Q: What is the starting design, and how does it sit on its target?
The target, Immunity protein 51 from Pseudomonadota: MAISLFCYSSHAAEDVEGILDLLSVRHREFFAGKFLLSSVDDLEGAATCSDSISLEIALEHGMRASCFFLIYLNDKSAAGLLPKVETIIKNALGDSNVLILFNNEERR
The binder, a nanobody: EVQLVESGGGLVQAGGSLRLFCAASGFTISSYIMAWLRQAPGKRREWVAMIFSDGETYYADSVKDRFTISRDNAKNTVSLQMNSLKPEDTAIYFCAALRLGEGDGPGFILHWGQGTQVTVSS

Co-folded model of the target and the binder:
């Protein structure tokens, strides 16, 4: 089963990119191979149809998102660490400023 | 009126050295992670060096062993010593201050400087 966390944030894309770079360094035990972080998609301006779909999905869950990124489970043996990764992201971005959807469906 | 002001940028020949400084005002850096990032023309901003509040440092592979980040909490400053400069180090260099939250509130505090230009000529 492919597992991805779809992460929407109300923070500016540039700021989130900086935070994710920091987390990659500070939490290398997770992000150097077990989980992979995507680049951050800037949703301001809704430049593509994919951006519009992302904004709609976030709005359906109560968030006006400014950006979006993915966390891929790269090492299946690390699946049990998902709650820790979710906690790391929520702590770094703030619970009210991030929406995490498991496979873009289930709010976490 | 929080500010980070970078200085020390300029034009330098390849193989040369520069020292960048970042002065913080309106807040105390002691509890912040301090970082240098850079943005070359047409490229995404990339992190270069980080120094944590406990003094632990990290560097991007492209600058490892050539750049050194230092902090002086008493003077509220951070510096970046850049040695063995290459033309590919040409970029606008930004100072950043980051403090992560503890699971409530806004999550983080992030302050950016306006940047200082570093140009390395061949």
């Amino acid at each position: 089963m492919a597992i991805s966390l779809f992460c929407y944030s109300s923070h500016a894309a540039e700021d989130v990119e900086g935070i994710l770079d920091l987390l990659s360094v500070r939490h290398r035990e997770f992000f150097a191979g077990k989980f992979l972080l995507s680049s951050v998609d800037d949703l301001e301006g809704a430049a593509t149809c994919s951006d519009s779909i992302s904004l709609e999905i976030a709005l359906e869950h109560g968030m006006r998102a400014s950006c979006f990124f993915l966390i891929y489970l790269n090492d299946k043996s690390a699946a049990g660490l998902l709650p820790k990764v979710e906690t790391i992201i929520k702590n770094a971005l703030g619970d009210s400023n991030v929406l995490i959807l498991f496979n873009n469906e289930e709010r976490r | 009126e929080v500010q980070l002001v970078e200085s020390g940028g300029g034009l330098v020949q390849a193989g040369g050295s520069l020292r960048l400084f970042c002065a913080a005002s309106g807040f105390t850096i002691s509890s912040y992670i301090m970082a240098w990032l850079r943005q070359a023309p047409g490229k995404r901003r990339e992190w270069v060096a980080m120094i944590f509040s406990d003094g632990e440092t990290y560097y991007a592979d492209s600058v490892k062993d050539r750049f050194t980040i230092s902090r002086d909490n008493a003077k509220n400053t951070v510096s970046l010593q850049m040695n063995s400069l290459k033309p590919e180090d040409t970029a606008i260099y930004f100072c950043a201050a980051l403090r992560l939250g503890e699971g409530d509130g806004p999550g983080f505090i992030l302050h950016w400087g306006q940047g200082t230009q570093v140009t390395v000529s061949s």

A: All structures and outcomes here are computed rather than measured, so real binding may differ. Numbering is sequential along each chain, not an antibody scheme.

The binder covers a mostly helical surface. Its Ile33, Trp47, Met50, Phe52 and Tyr58 gather around target Leu22 and Val25. In the CDR3 loop, Leu98 and Leu100 also reach target Leu22, while Phe108 lies against target His11, Asp15, Ile19 and Leu93. Framework Arg44 and Arg45 form salt bridges with target Glu17 and Glu14, respectively.

Q: After Gly107→Ile, how well does this nanobody bind?

A: Much less well, by prediction. This CDR3 glycine grazes target residues Asn91 to Gly94, and with isoleucine the binder cannot be placed reliably. The loop may need glycine's small size or backbone freedom.

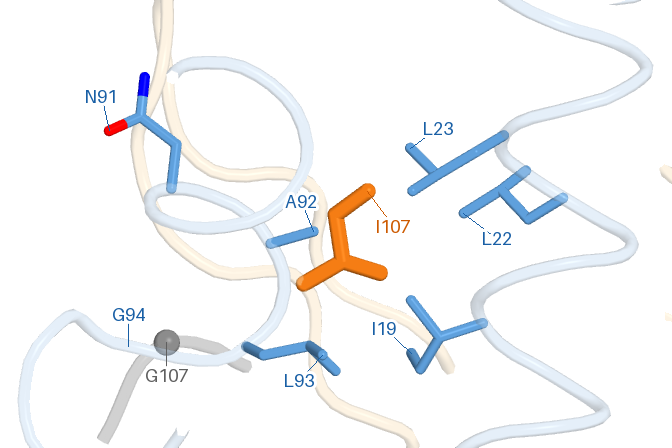
Gly107→Ile overlaid on the earlier pose near target Asn91 to Gly94, with the old residue gray, the new orange and the target's residues blue. Here and below, any dashes link polar atoms that lie close in one sampled model; the text goes by what most predictions agree on, which may be fewer bonds.

Q: What does Gly107→Trp do to affinity?

A: It sharply lowers predicted affinity. Glycine's light touch gives way to an uncertain binding mode, plausibly because a bulky ring cannot fit so near the target.

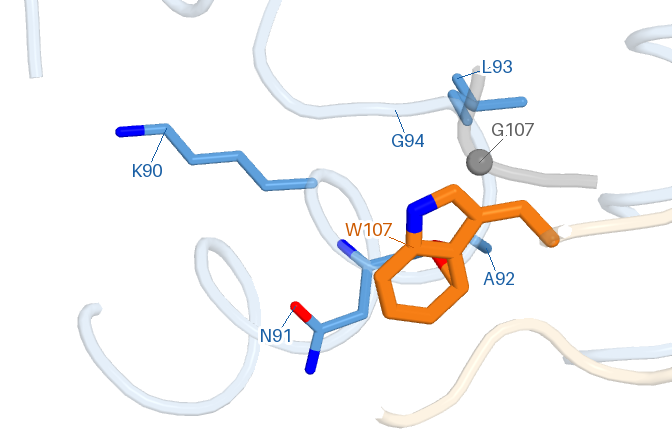
Gly107→Trp beside target Lys90 to Gly94.

Q: Does binding survive Phe52→Asp with Tyr58→Met intact?

A: No, it is predicted to weaken. In the baseline's CDR2, Phe52 covers target Leu22 and Arg26, and Tyr58 covers target Val25. The new design has no dependable placement. Losing aromatic packing may be the cause, but neither mutation can be blamed alone.

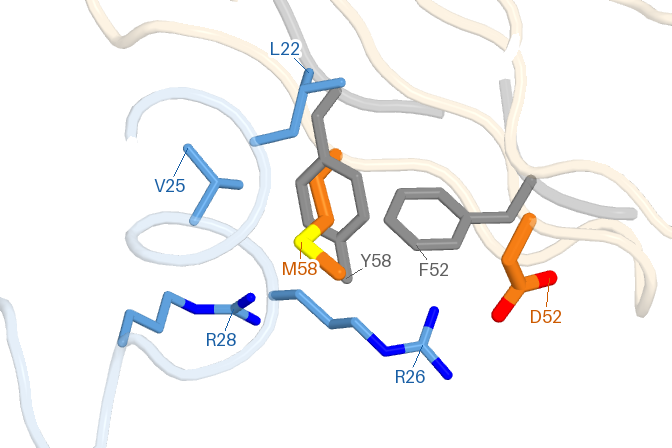
Phe52→Asp and Tyr58→Met near target Leu22, Val25, Arg26 and Arg28.

Q: Would Phe108→Trp improve, impair or maintain binding?

A: It likely impairs it. Phenylalanine nestles among target His11, Asp15, Ile19 and Leu93, whereas tryptophan leaves the modelled complex uncertain. That suggests a site particular about shape.

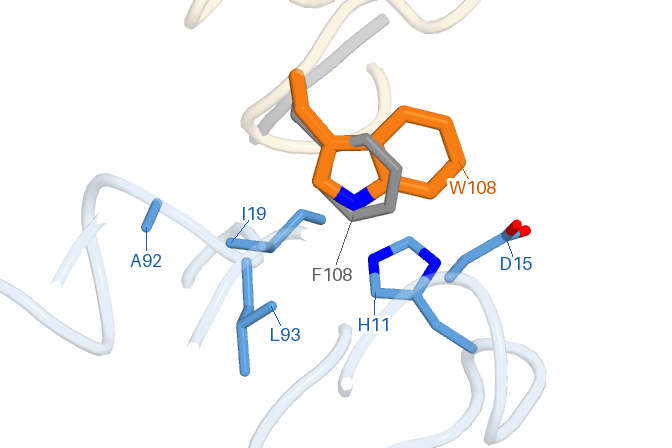
Phe108→Trp among target His11, Asp15, Ile19 and Leu93.

Q: How well does it bind after Leu98→Ile with Leu110→Tyr?

A: Better, as modelled, and this becomes the baseline. Ile98 keeps target Leu22 but gives up Ile19, while Tyr110 keeps target Asp15 and adds Gly18. The backbone of binder Gly105 also gains a hydrogen bond to target Asn97. This design alone cannot show which mutation helps.

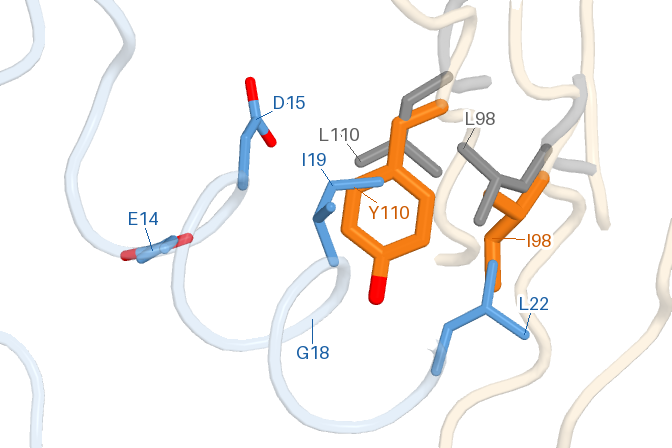
Leu98→Ile and Leu110→Tyr near target Asp15, Gly18, Ile19 and Leu22.

Q: How does Gly107→Asn affect affinity?

A: Predicted affinity falls steeply. Where glycine skims target Asn91 to Gly94, asparagine yields no trustworthy arrangement. A modest polar side chain fares like the large hydrophobic ones, pointing to a need for glycine itself.

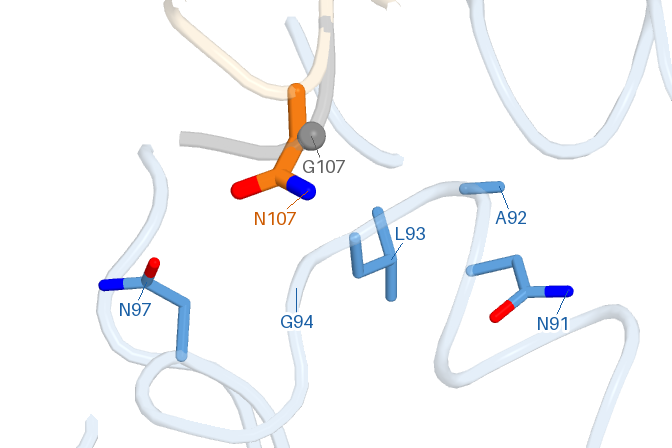
Gly107→Asn beside target Asn91 to Gly94 and Asn97.

Q: Does binding hold up under Gly105→His?

A: No, it is expected to weaken. Gly105 bonds to target Asn97 through its backbone, and with histidine the binder's position becomes unclear. A side chain here may disturb the loop's shape.

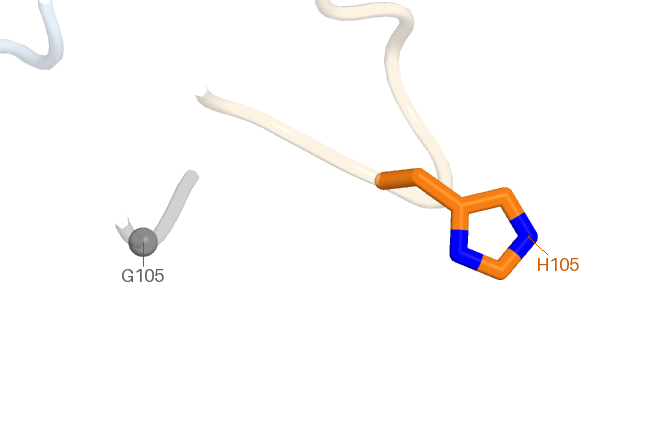
Gly105→His overlaid on the earlier pose, with no target residue close enough to draw.

Q: What is the estimate for Phe108→Leu?

A: It likely impairs binding severely. The ring's contacts with target His11, Asp15, Ile19 and Leu93 give way to an unsettled prediction. Leucine is hydrophobic too, so the ring's size and flatness seem to matter.

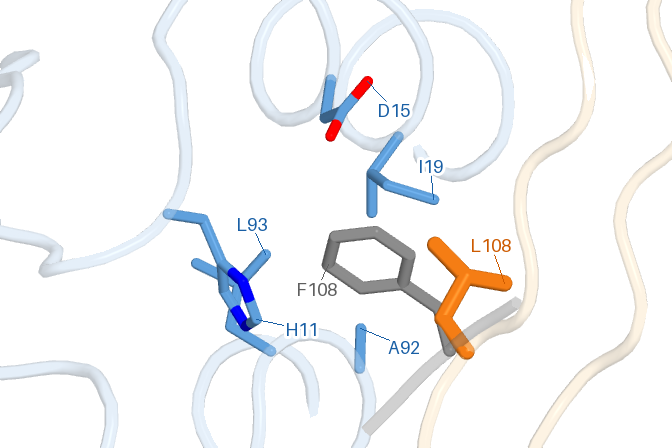
Phe108→Leu overlaid on the earlier pose, among target His11, Asp15, Ile19 and Leu93.

Q: After Tyr110→Leu, how well does it bind?

A: Better, by prediction, giving a new baseline. Leucine drops target Gly18 but stays against Asp15, to which binder Trp112 gains a hydrogen bond, perhaps because it has more room. Only Leu98→Ile now differs from the start, so that mutation appears helpful on its own.

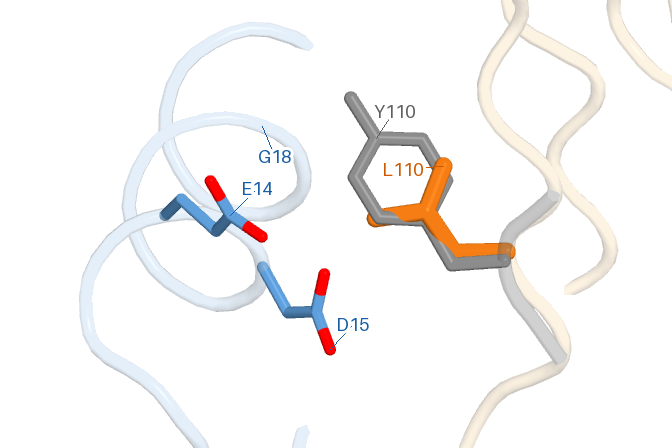
Tyr110→Leu near target Glu14, Asp15 and Gly18.

Q: What does Tyr58→Gln do to affinity?

A: It greatly lowers computed affinity. In this baseline, tyrosine rests on target Val25 and Arg28 and hydrogen-bonds to the latter. Glutamine keeps only Val25. Binder Arg44, Met50 and Phe52 also lose contacts with target Val40, Asp21 and Leu22, respectively, so the ring may steady this whole side.

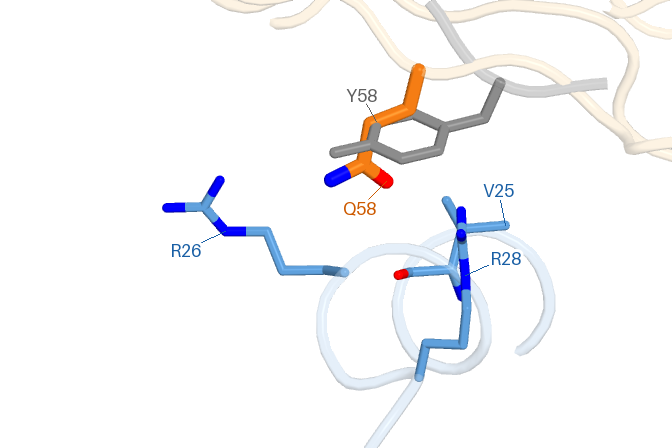
Tyr58→Gln near target Val25, Arg26 and Arg28.

Q: Does binding survive Pro106→Ala intact?

A: Yes, predicted binding is about the same, and the baseline keeps proline. Either residue bonds to target His11 through its backbone, which may explain the tolerance, though binder Phe52 loses touch with target Arg26.

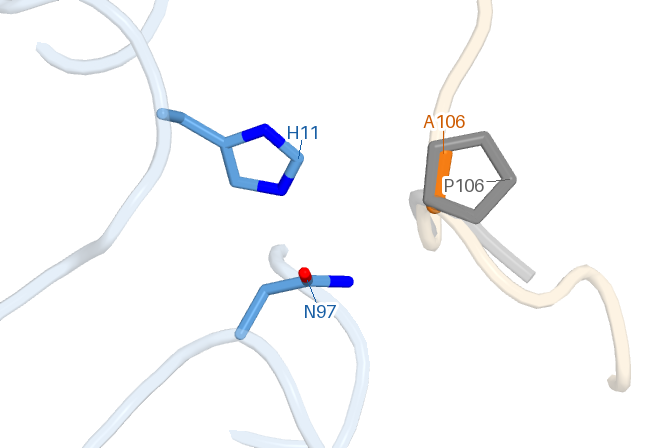
Pro106→Ala near target His11 and Asn97.

Q: Would Glu102→Arg with Phe108→Trp improve, impair or maintain binding?

A: The pair likely impairs it badly. Glu102 only brushes target Asn91, Phe108 fills the site by target Ile19 and Leu93, and the double mutant finds no reliable position. Tryptophan was unfavorable in an earlier baseline, but arginine's share is unknown.

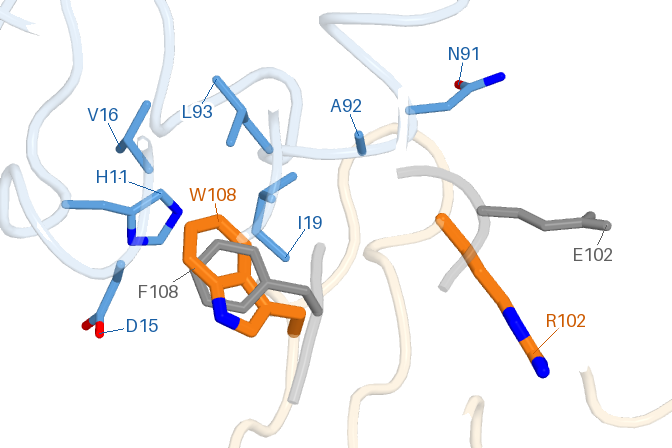
Glu102→Arg and Phe108→Trp near target His11, Asp15, Ile19, Asn91 and Leu93.

Q: How well does it bind with Gly101→Leu?

A: Better, as modelled, and leucine joins the baseline. Glycine grazes target Asn91, while leucine has no consistent target contact. Binder Leu100 trades target Ile19 for Ala92, and binder Glu102 gains a salt bridge to target Arg26, so the benefit may come from reshaping the loop.

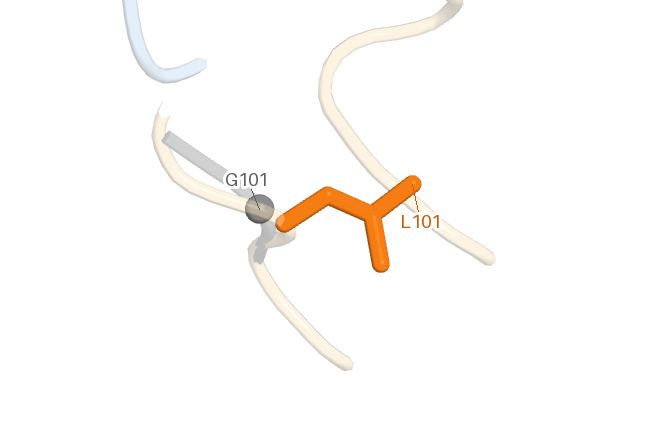
Gly101→Leu, with no target residue close enough to draw.

Q: What happens to affinity with Phe52→Ile?

A: It is predicted to drop sharply. Phenylalanine spans target Leu22, Val25 and Arg26, but isoleucine holds none of them, and binder Glu102 loses its salt bridge. The shorter, branched side chain apparently lacks the reach.

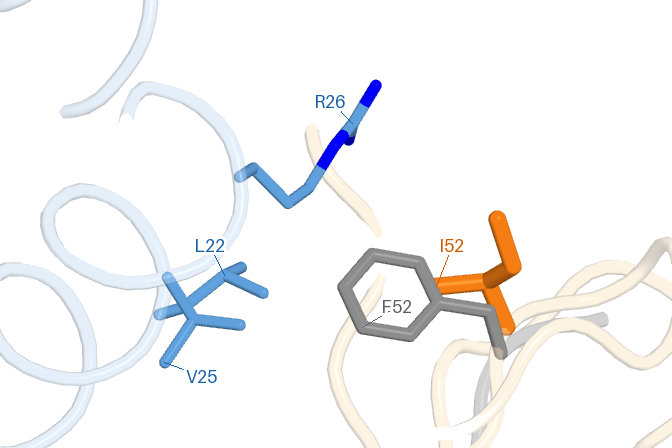
Phe52→Ile near target Leu22, Val25 and Arg26.

Q: Does binding withstand Leu110→Lys?

A: No, it weakens greatly in the prediction. Leucine simply rests on target Asp15. Lysine adds a salt bridge there and a hydrogen bond to target Glu14's backbone, but binder Trp112 loses its bond to Asp15, and binder Leu100 leaves target Ala92. The new polar contacts may not repay those losses and the cost of pulling a charge from water.

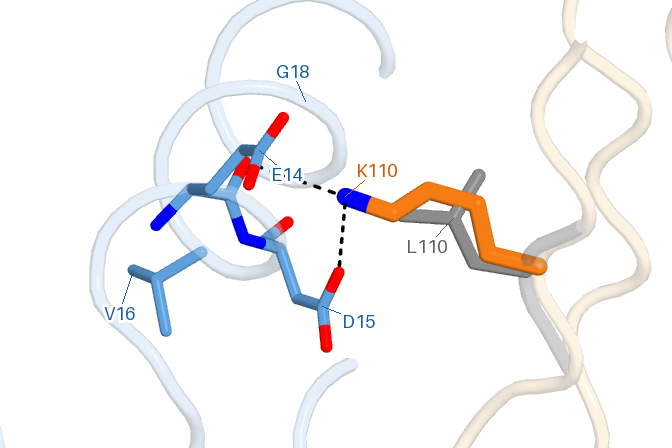
Leu110→Lys near target Glu14, Asp15, Val16 and Gly18.

Q: What is the estimate for Pro106→Ala in the present baseline?

A: It likely improves binding, and is carried forward. Proline's backbone bond to target His11 gives way to alanine lying against target Asn91. Binder Gly105 and Gly107 gain backbone-to-backbone hydrogen bonds with target Asp95 and Asn91, respectively, although binder Glu102 loses its salt bridge. This mutation was neutral before Gly101→Leu, which suggests the two positions shape the loop together.

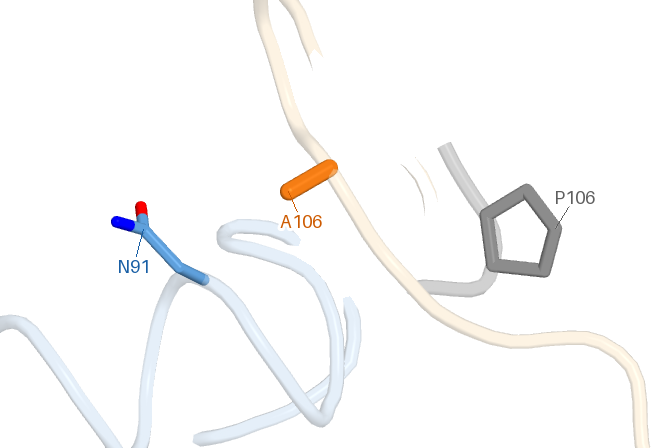
Pro106→Ala beside target Asn91, with the old binder overlaid on the new pose.

Q: After Phe52→Thr with Phe108→Met, how well does it bind?

A: Far less well, by prediction. One ring covers target Leu22, Val25 and Arg26, the other target His11, Asp15, Ile19 and Leu93. Without them no convincing complex emerges, and their separate effects cannot be told apart here.

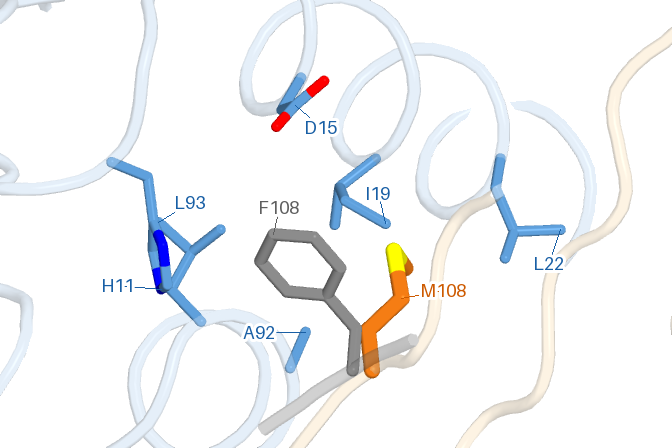
Phe108→Met overlaid on the earlier pose, among target His11, Asp15, Ile19 and Leu93.

Q: What does Phe108→Ala do to affinity?

A: It lowers expected affinity a great deal. Of the ring's target partners, alanine keeps only Ile19. A new backbone hydrogen bond with target Ala92 seems unable to make up for the lost packing.

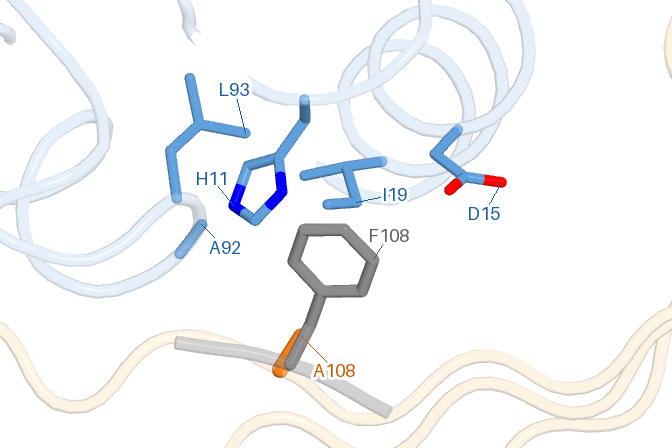
Phe108→Ala among target His11, Asp15, Ile19, Ala92 and Leu93.

Q: Which design comes out best overall?

A: The one carrying Leu98→Ile, Gly101→Leu and Pro106→Ala. It is predicted to bind far better than the start, with a confidently modelled interface.
Its sequence: EVQLVESGGGLVQAGGSLRLFCAASGFTISSYIMAWLRQAPGKRREWVAMIFSDGETYYADSVKDRFTISRDNAKNTVSLQMNSLKPEDTAIYFCAAIRLLEGDGAGFILHWGQGTQVTVSS

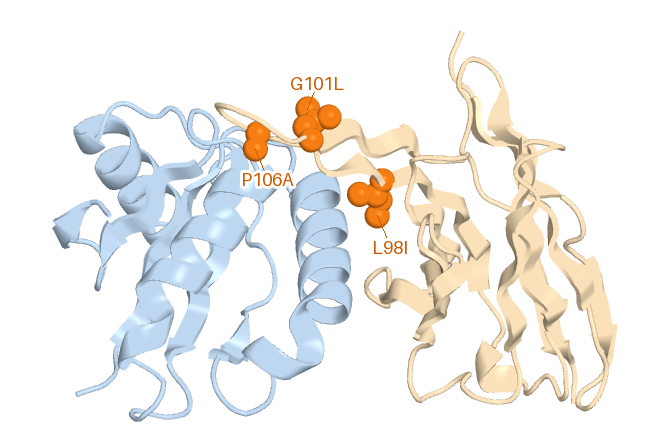
The whole final complex, with the target pale blue, the binder pale orange and side chains that differ from the start as orange spheres.

Q: What does this target want from a binder?

A: The predictions favor hydrophobic cover over target Ile19, Leu22 and Val25, anchored by the binder's aromatic Phe52, Tyr58 and Phe108 and supported by Ile33, Trp47, Met50, Ile98 and Leu100. Beside target Asp15, they prefer binder Leu110 to tyrosine or lysine, with Trp112 supplying the hydrogen bond. In CDR3 they favor Gly105 and Gly107, with Leu101 and Ala106, a combination that lets the backbone bond to target Asn91 and Asp95.

They disfavor adding side chains at those glycines, swapping Phe108 for something larger or smaller, removing the CDR2 rings, or gaining a salt bridge at position 110 at the expense of existing contacts.